Biochemist: Which surface of the target, a ParB/Sulfiredoxin domain-containing protein from Bacillota, does this 86-residue minibinder cover?

The target sequence: MRVQQVDIEEIIFIKKDYRKSMYESIKRIGLSFPIKVVIEDGKYYCQDGHKRLSAIMDMKEEEIYFKRRKINIIVMNNGNSRSNDCWRSKNMH

The starting binder: SPREQALANLADELEVFREEFLEFLRYSLANNPGRPKSEVIREDLKFMIVALRRMLKKDHGLSEAQIDSIVKDHLANMLQIIAKMQ

In silico complex, binder last:
């Protein structure tokens, strides 16, 4: 798996309800795991992380949003297994 | 008190971390149907341990001994949860 960083506005996702504890945790420390996406027609489609992205989007009027809007993602490679070496590739795109 | 709030924050963050990891694992399994589940789980648990240690060290100021203890307990709990999923 390869981890990249993109802006939340580049990710297409479904708005979902989330628990207040998730919102507060992400606000304090950010995401602990990357968001899983697929690329289709040059766009990132969320496969895992809809609730987490929904929480971050609801921070849009807060100052912390400028820090939280930078999202680490993993692009799904059609079911290929993850490699630890992929975590170090920051220049995939 | 600041100490009580820090402990409550840590507990909340561990709960959220567990939830995030289980979602991460669920999608790894769904996207790797041709691979043995034990192999996918093992790979994701290795990632979880690295992520958990980073979270505990960076965001909570815990000692290495405290981190080792929390990671050990978290991993044991996670293995029980994963076994029940199967």

Structural biologist: It covers a hydrophobic patch around the target's loop residues F33 and P34, and a neighbouring helix bearing S25, R28 and I29. Basic residues, including R19, K36 and R52, border the site. The binder's first helix makes most of the contacts, supported by its second. All structures and binding effects here are computed predictions, not laboratory measurements.

Biochemist: With the starting binder as our reference, what does E43→N do?

Structural biologist: Predicted binding is essentially unchanged, so the reference stays. Neither side chain at this second-helix position holds a steady contact with the target.

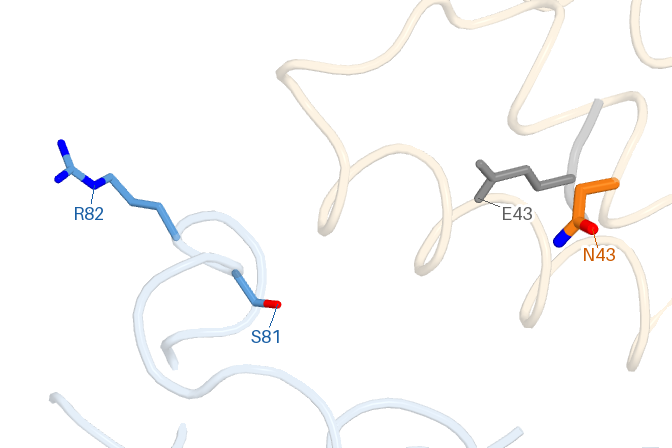
E43→N near target S81 and R82, with the old side chain gray, the new one orange and target residues blue. Each close-up shows one of several predicted models, with close polar atoms joined by dashes; the text goes by what most predictions agree on, which may be fewer bonds.

Biochemist: And Y27→A, in the first helix?

Structural biologist: It is predicted to boost binding greatly, and becomes the reference. Tyrosine lies against target K36, Q47 and D48 and hydrogen-bonds to the Q47 backbone, whereas alanine touches just D48. Meanwhile, binder E23 gains a salt bridge to target R52, and binder E20 meets target S32. Removing the ring may let the helix settle better.

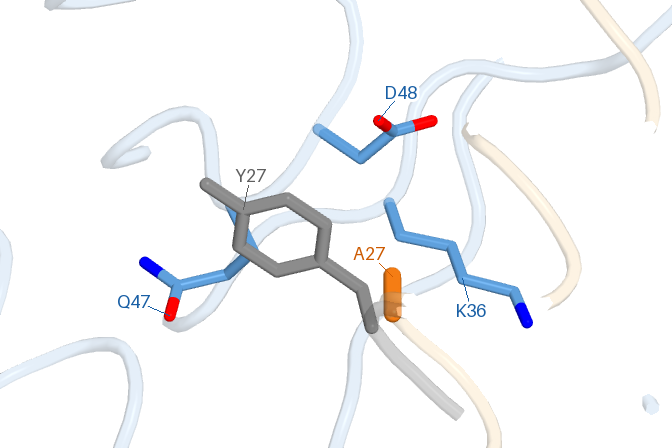
Y27→A with target K36, Q47 and D48.

Biochemist: What about D12→M, earlier in that helix?

Structural biologist: This variant scores above the reference and replaces it. Aspartate only grazes target R28, while methionine rests along S21, E24 and S25 of the target helix. Its longer, uncharged side chain probably covers that surface better.

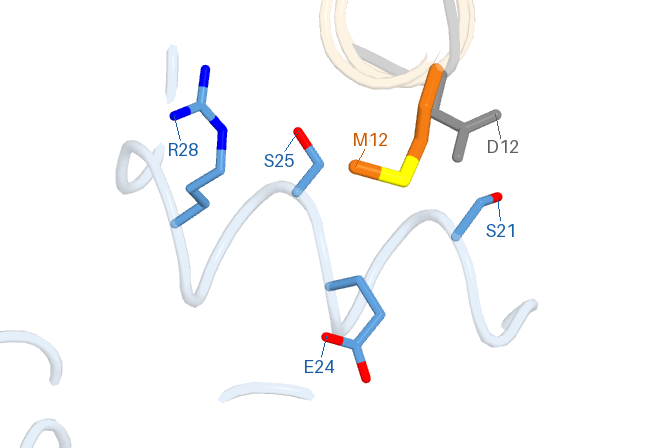
D12→M with target S21, E24, S25 and R28.

Biochemist: How does H60→Y fare, in the second helix?

Structural biologist: Predicted binding is weaker, so histidine stays. Its marginal contact with target R28 disappears with tyrosine, and binder M12 loses target E24. These small changes don't clearly explain the drop.

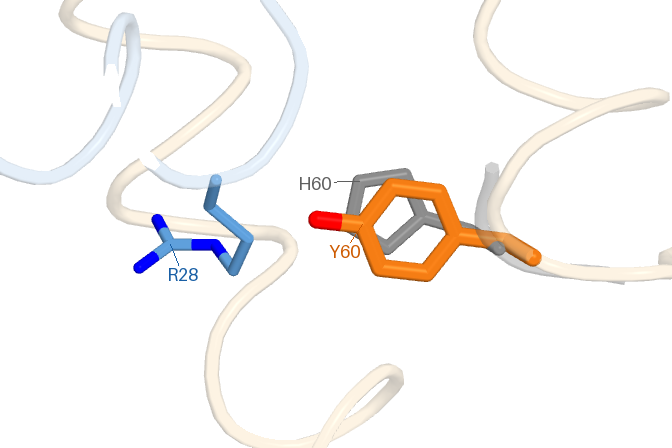
H60→Y with target R28.

Biochemist: What happens with E19→R, in the first helix?

Structural biologist: It is predicted to impair binding severely and is discarded. The binder's glutamate forms a salt bridge with the target's R19, and arginine puts two positive charges together instead. Repulsion is the likely cause, and binder E20 also loses its hydrogen bonds to the target backbone.

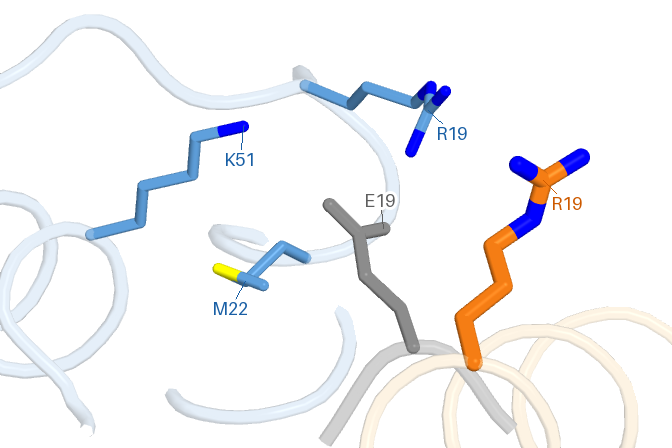
Binder E19→R with target R19, M22 and K51.

Biochemist: And M12→S together with P33→T?

Structural biologist: The pair scores below the reference, so neither is kept. Serine merely brushes target S21, giving up methionine's broader coverage. Binder position 33, in a loop, has no stable target contact either way. That points toward position 12, though the mutations aren't separated.

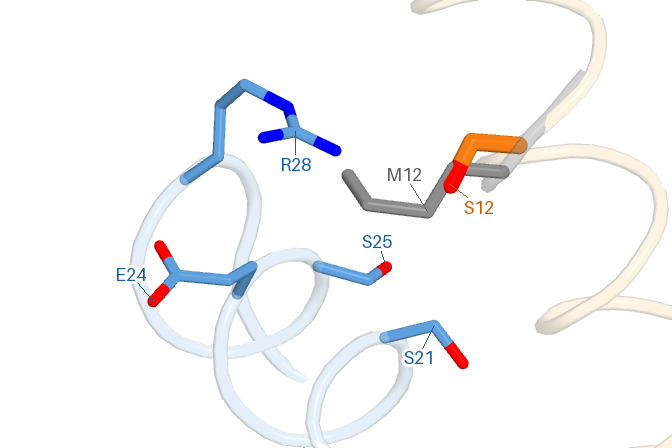
M12→S with target S21, E24, S25 and R28.

Biochemist: What of E20→D with M55→R, one in each helix?

Structural biologist: Predicted binding is much weaker, and the reference holds. E20 hydrogen-bonds to the backbone of target S32 and F33 and forms a salt bridge with R52. Aspartate, apparently too short, retains only a contact with F33. Arginine at 55 keeps methionine's contact with target I29 and adds a hydrogen bond to S32. I suspect position 20, but either mutation could contribute.

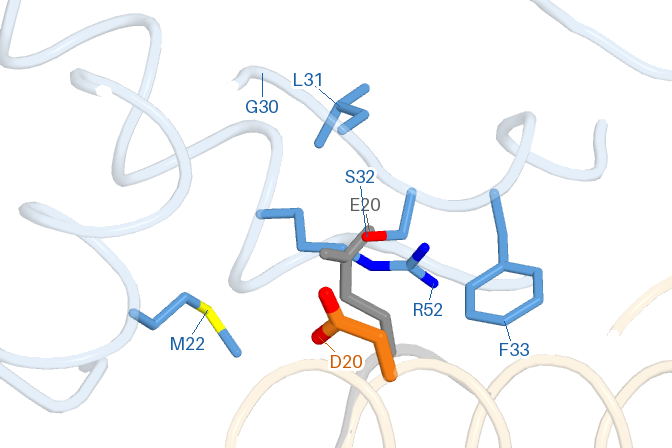
E20→D with target S32, F33, R52 and their neighbours.

Biochemist: What does F24→L do, in the first helix?

Structural biologist: It is predicted to diminish binding sharply, so phenylalanine remains. F24 nestles among target M1, F33, P34, K36 and I74, with a backbone hydrogen bond to K36. Leucine reaches only F33. Being hydrophobic seems insufficient without the ring's size and shape.

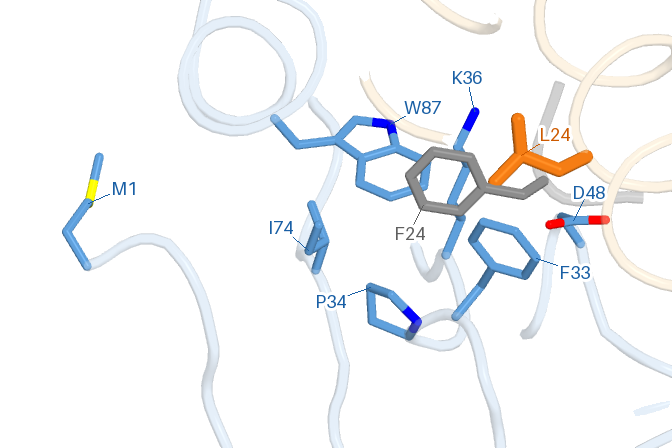
F24→L with target residues including M1, F33, P34, K36 and I74.

Biochemist: And E20→W on its own?

Structural biologist: That variant scores far below the reference and is dropped. Tryptophan cannot supply glutamate's charge for target R52 or accept its hydrogen bonds. The binder cannot be placed reliably, however, so the new contacts are unknown.

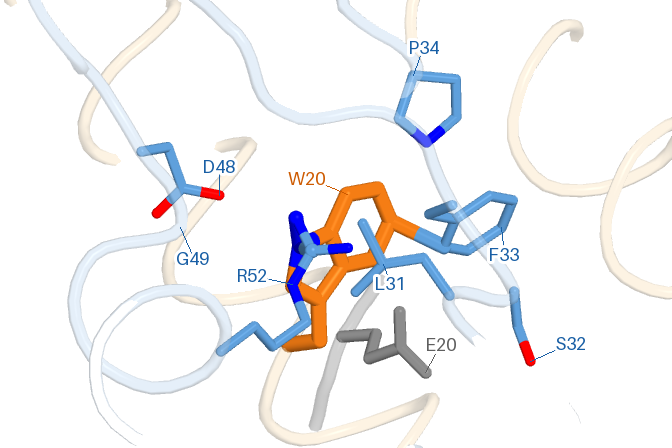
E20→W with target S32, F33, R52 and surrounding residues.

Biochemist: How about A27→E?

Structural biologist: It is predicted to impair binding, and alanine stays. In this comparison alanine touches target K36, while glutamate also reaches Q47 and D48. As with tyrosine, more contact brings no benefit. Bulk may be the problem, perhaps compounded by an acid beside D48.

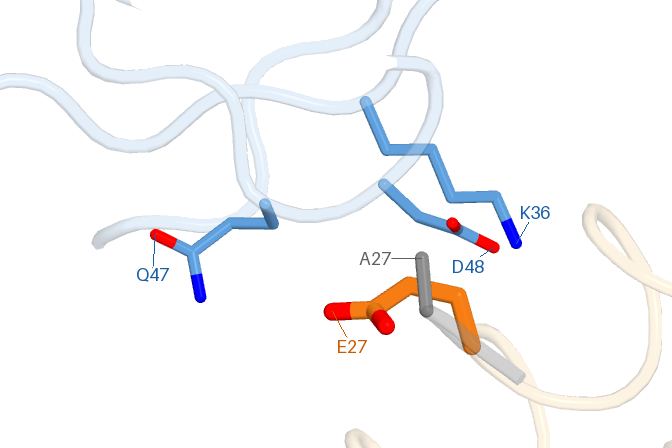
A27→E with target K36, Q47 and D48.

Biochemist: What comes of E13→D plus N31→A, both in the first helix?

Structural biologist: Predicted binding is stronger, making this the new reference. Aspartate preserves glutamate's salt bridge to target R28 and its contact with I29, and hydrogen-bonds to S25. Alanine touches target M76, as asparagine does. The shorter acid may fit more neatly, but the credit belongs to the pair.

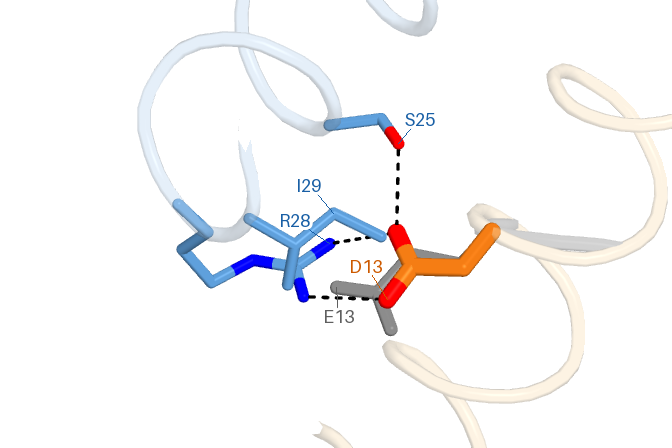
E13→D with target S25, R28 and I29.

Biochemist: And E20→K?

Structural biologist: It is predicted to diminish binding greatly, so glutamate is retained. Lysine still touches target F33 and R52 and hydrogen-bonds to S32, but the bonds to the target backbone and the salt bridge vanish. Binder E23 also switches from target R52 to K51. A positive charge seems poorly suited beside R52.

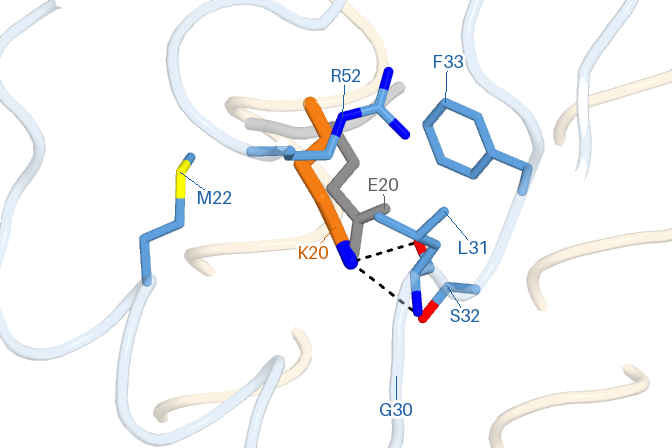
E20→K with target residues including S32, F33 and R52.

Biochemist: What about A51→E, in the second helix?

Structural biologist: It scores about level with the reference and isn't adopted. Alanine sits against target F33, whereas glutamate skims S32, suggesting that this particular F33 contact is dispensable.

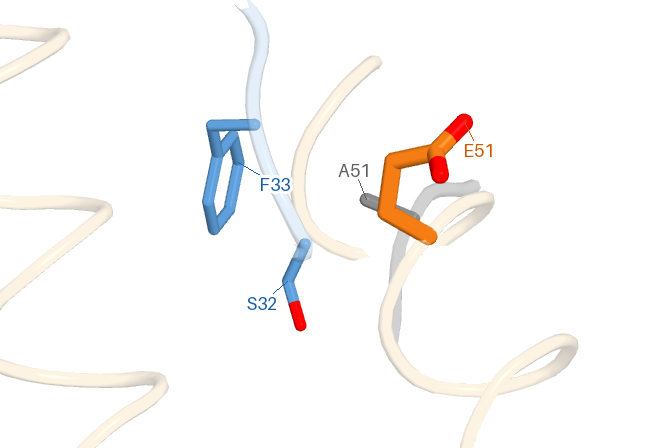
A51→E with target S32 and F33.

Biochemist: How does D13→P compare?

Structural biologist: Predicted binding is far weaker, and the reference stands. Proline loses aspartate's links to target S25, R28 and I29, and the binder shifts, with M12 leaving target S21 and E24. Lacking a backbone amide hydrogen, proline may also distort the helix.

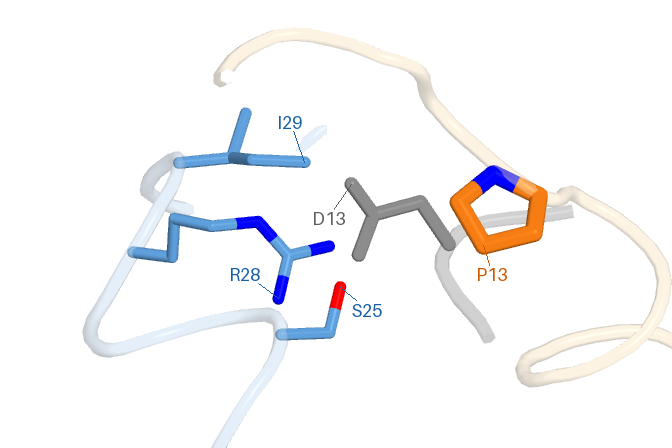
D13→P with target S25, R28 and I29.

Biochemist: And M48→F with D59→N, both in the second helix?

Structural biologist: Predicted binding hardly moves, so neither is carried forward. Phenylalanine makes less contact with target F33 than methionine does, while asparagine keeps aspartate's contact with target I29.

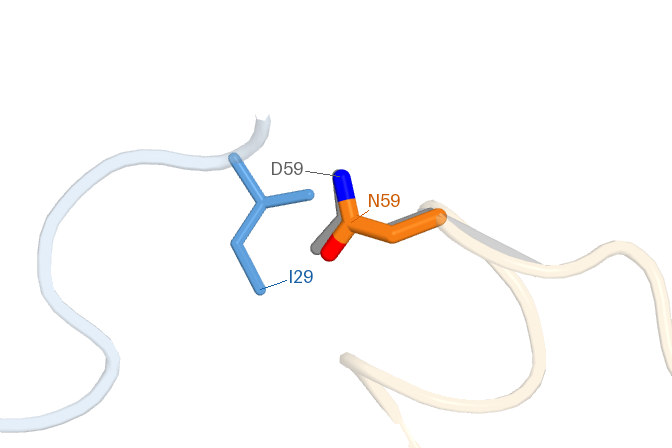
D59→N with target I29.

Biochemist: What does A27→S give?

Structural biologist: It scores about the same, leaving alanine in place. Serine keeps the contact with target D48 and adds a hydrogen bond to K36. However, binder D44 loses its salt bridge to that lysine and binder A31 leaves target M76, so the effects may cancel.

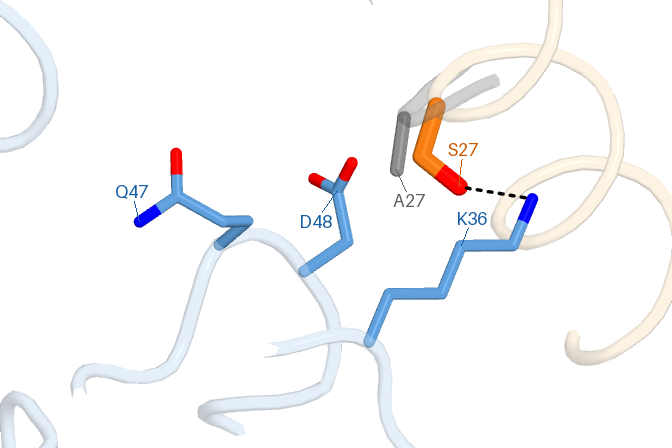
A27→S with target K36, Q47 and D48.

Biochemist: And D13→F?

Structural biologist: This variant scores below the reference and is set aside. The ring still meets target I29, but cannot reproduce the salt bridge to R28 or the hydrogen bond to S25. New contacts from binder M55 and K58 apparently don't compensate.

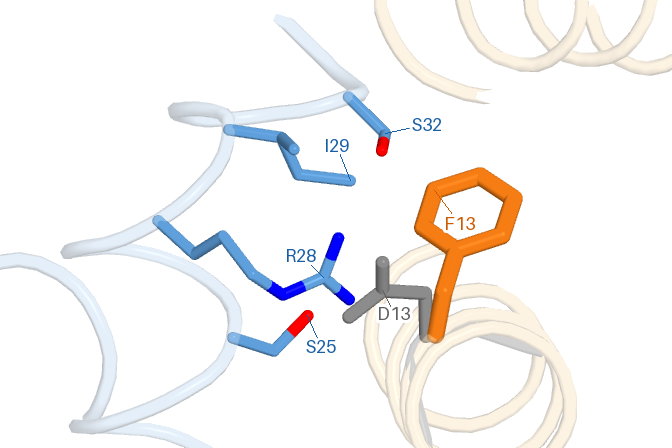
D13→F with target S25, R28, I29 and S32.

Biochemist: Which design comes out best overall?

Structural biologist: The one carrying Y27→A, D12→M, E13→D and N31→A. Its predicted binding is much stronger than the starting binder's, and its interface is modelled with confidence.

Its sequence: SPREQALANLAMDLEVFREEFLEFLRASLAANPGRPKSEVIREDLKFMIVALRRMLKKDHGLSEAQIDSIVKDHLANMLQIIAKMQ

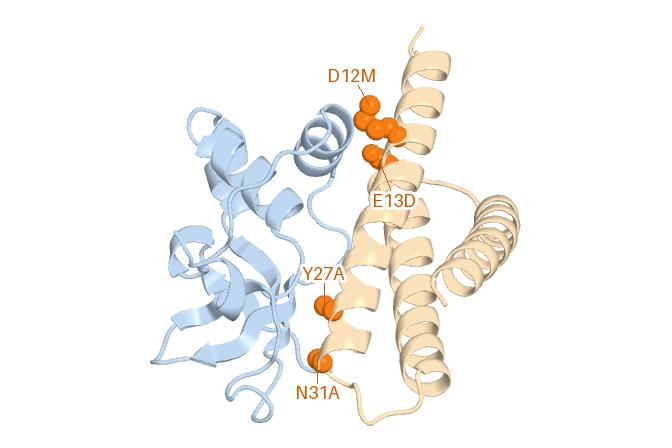
The final complex, with the target pale blue, the binder pale orange and side chains that differ from the start as orange spheres.

Biochemist: So what does this target want from a binder?

Structural biologist: The predictions favor a first helix that combines an aromatic anchor with well-placed acids. Binder F24 fills the patch around target F33 and P34. Binder E20 reaches the target's loop backbone and R52, E19 pairs with target R19, and D13 engages target S25 and R28. Methionine suits position 12, against the target helix, while position 27 does best small, as alanine or serine.

They disfavor positive charges at binder positions 19 and 20, tryptophan or probably a shorter acid at 20, leucine at 24, bulk at 27, and proline or phenylalanine at 13. The second helix appears more tolerant at 43, 48, 51 and 59, although tyrosine at 60 is predicted to impair binding.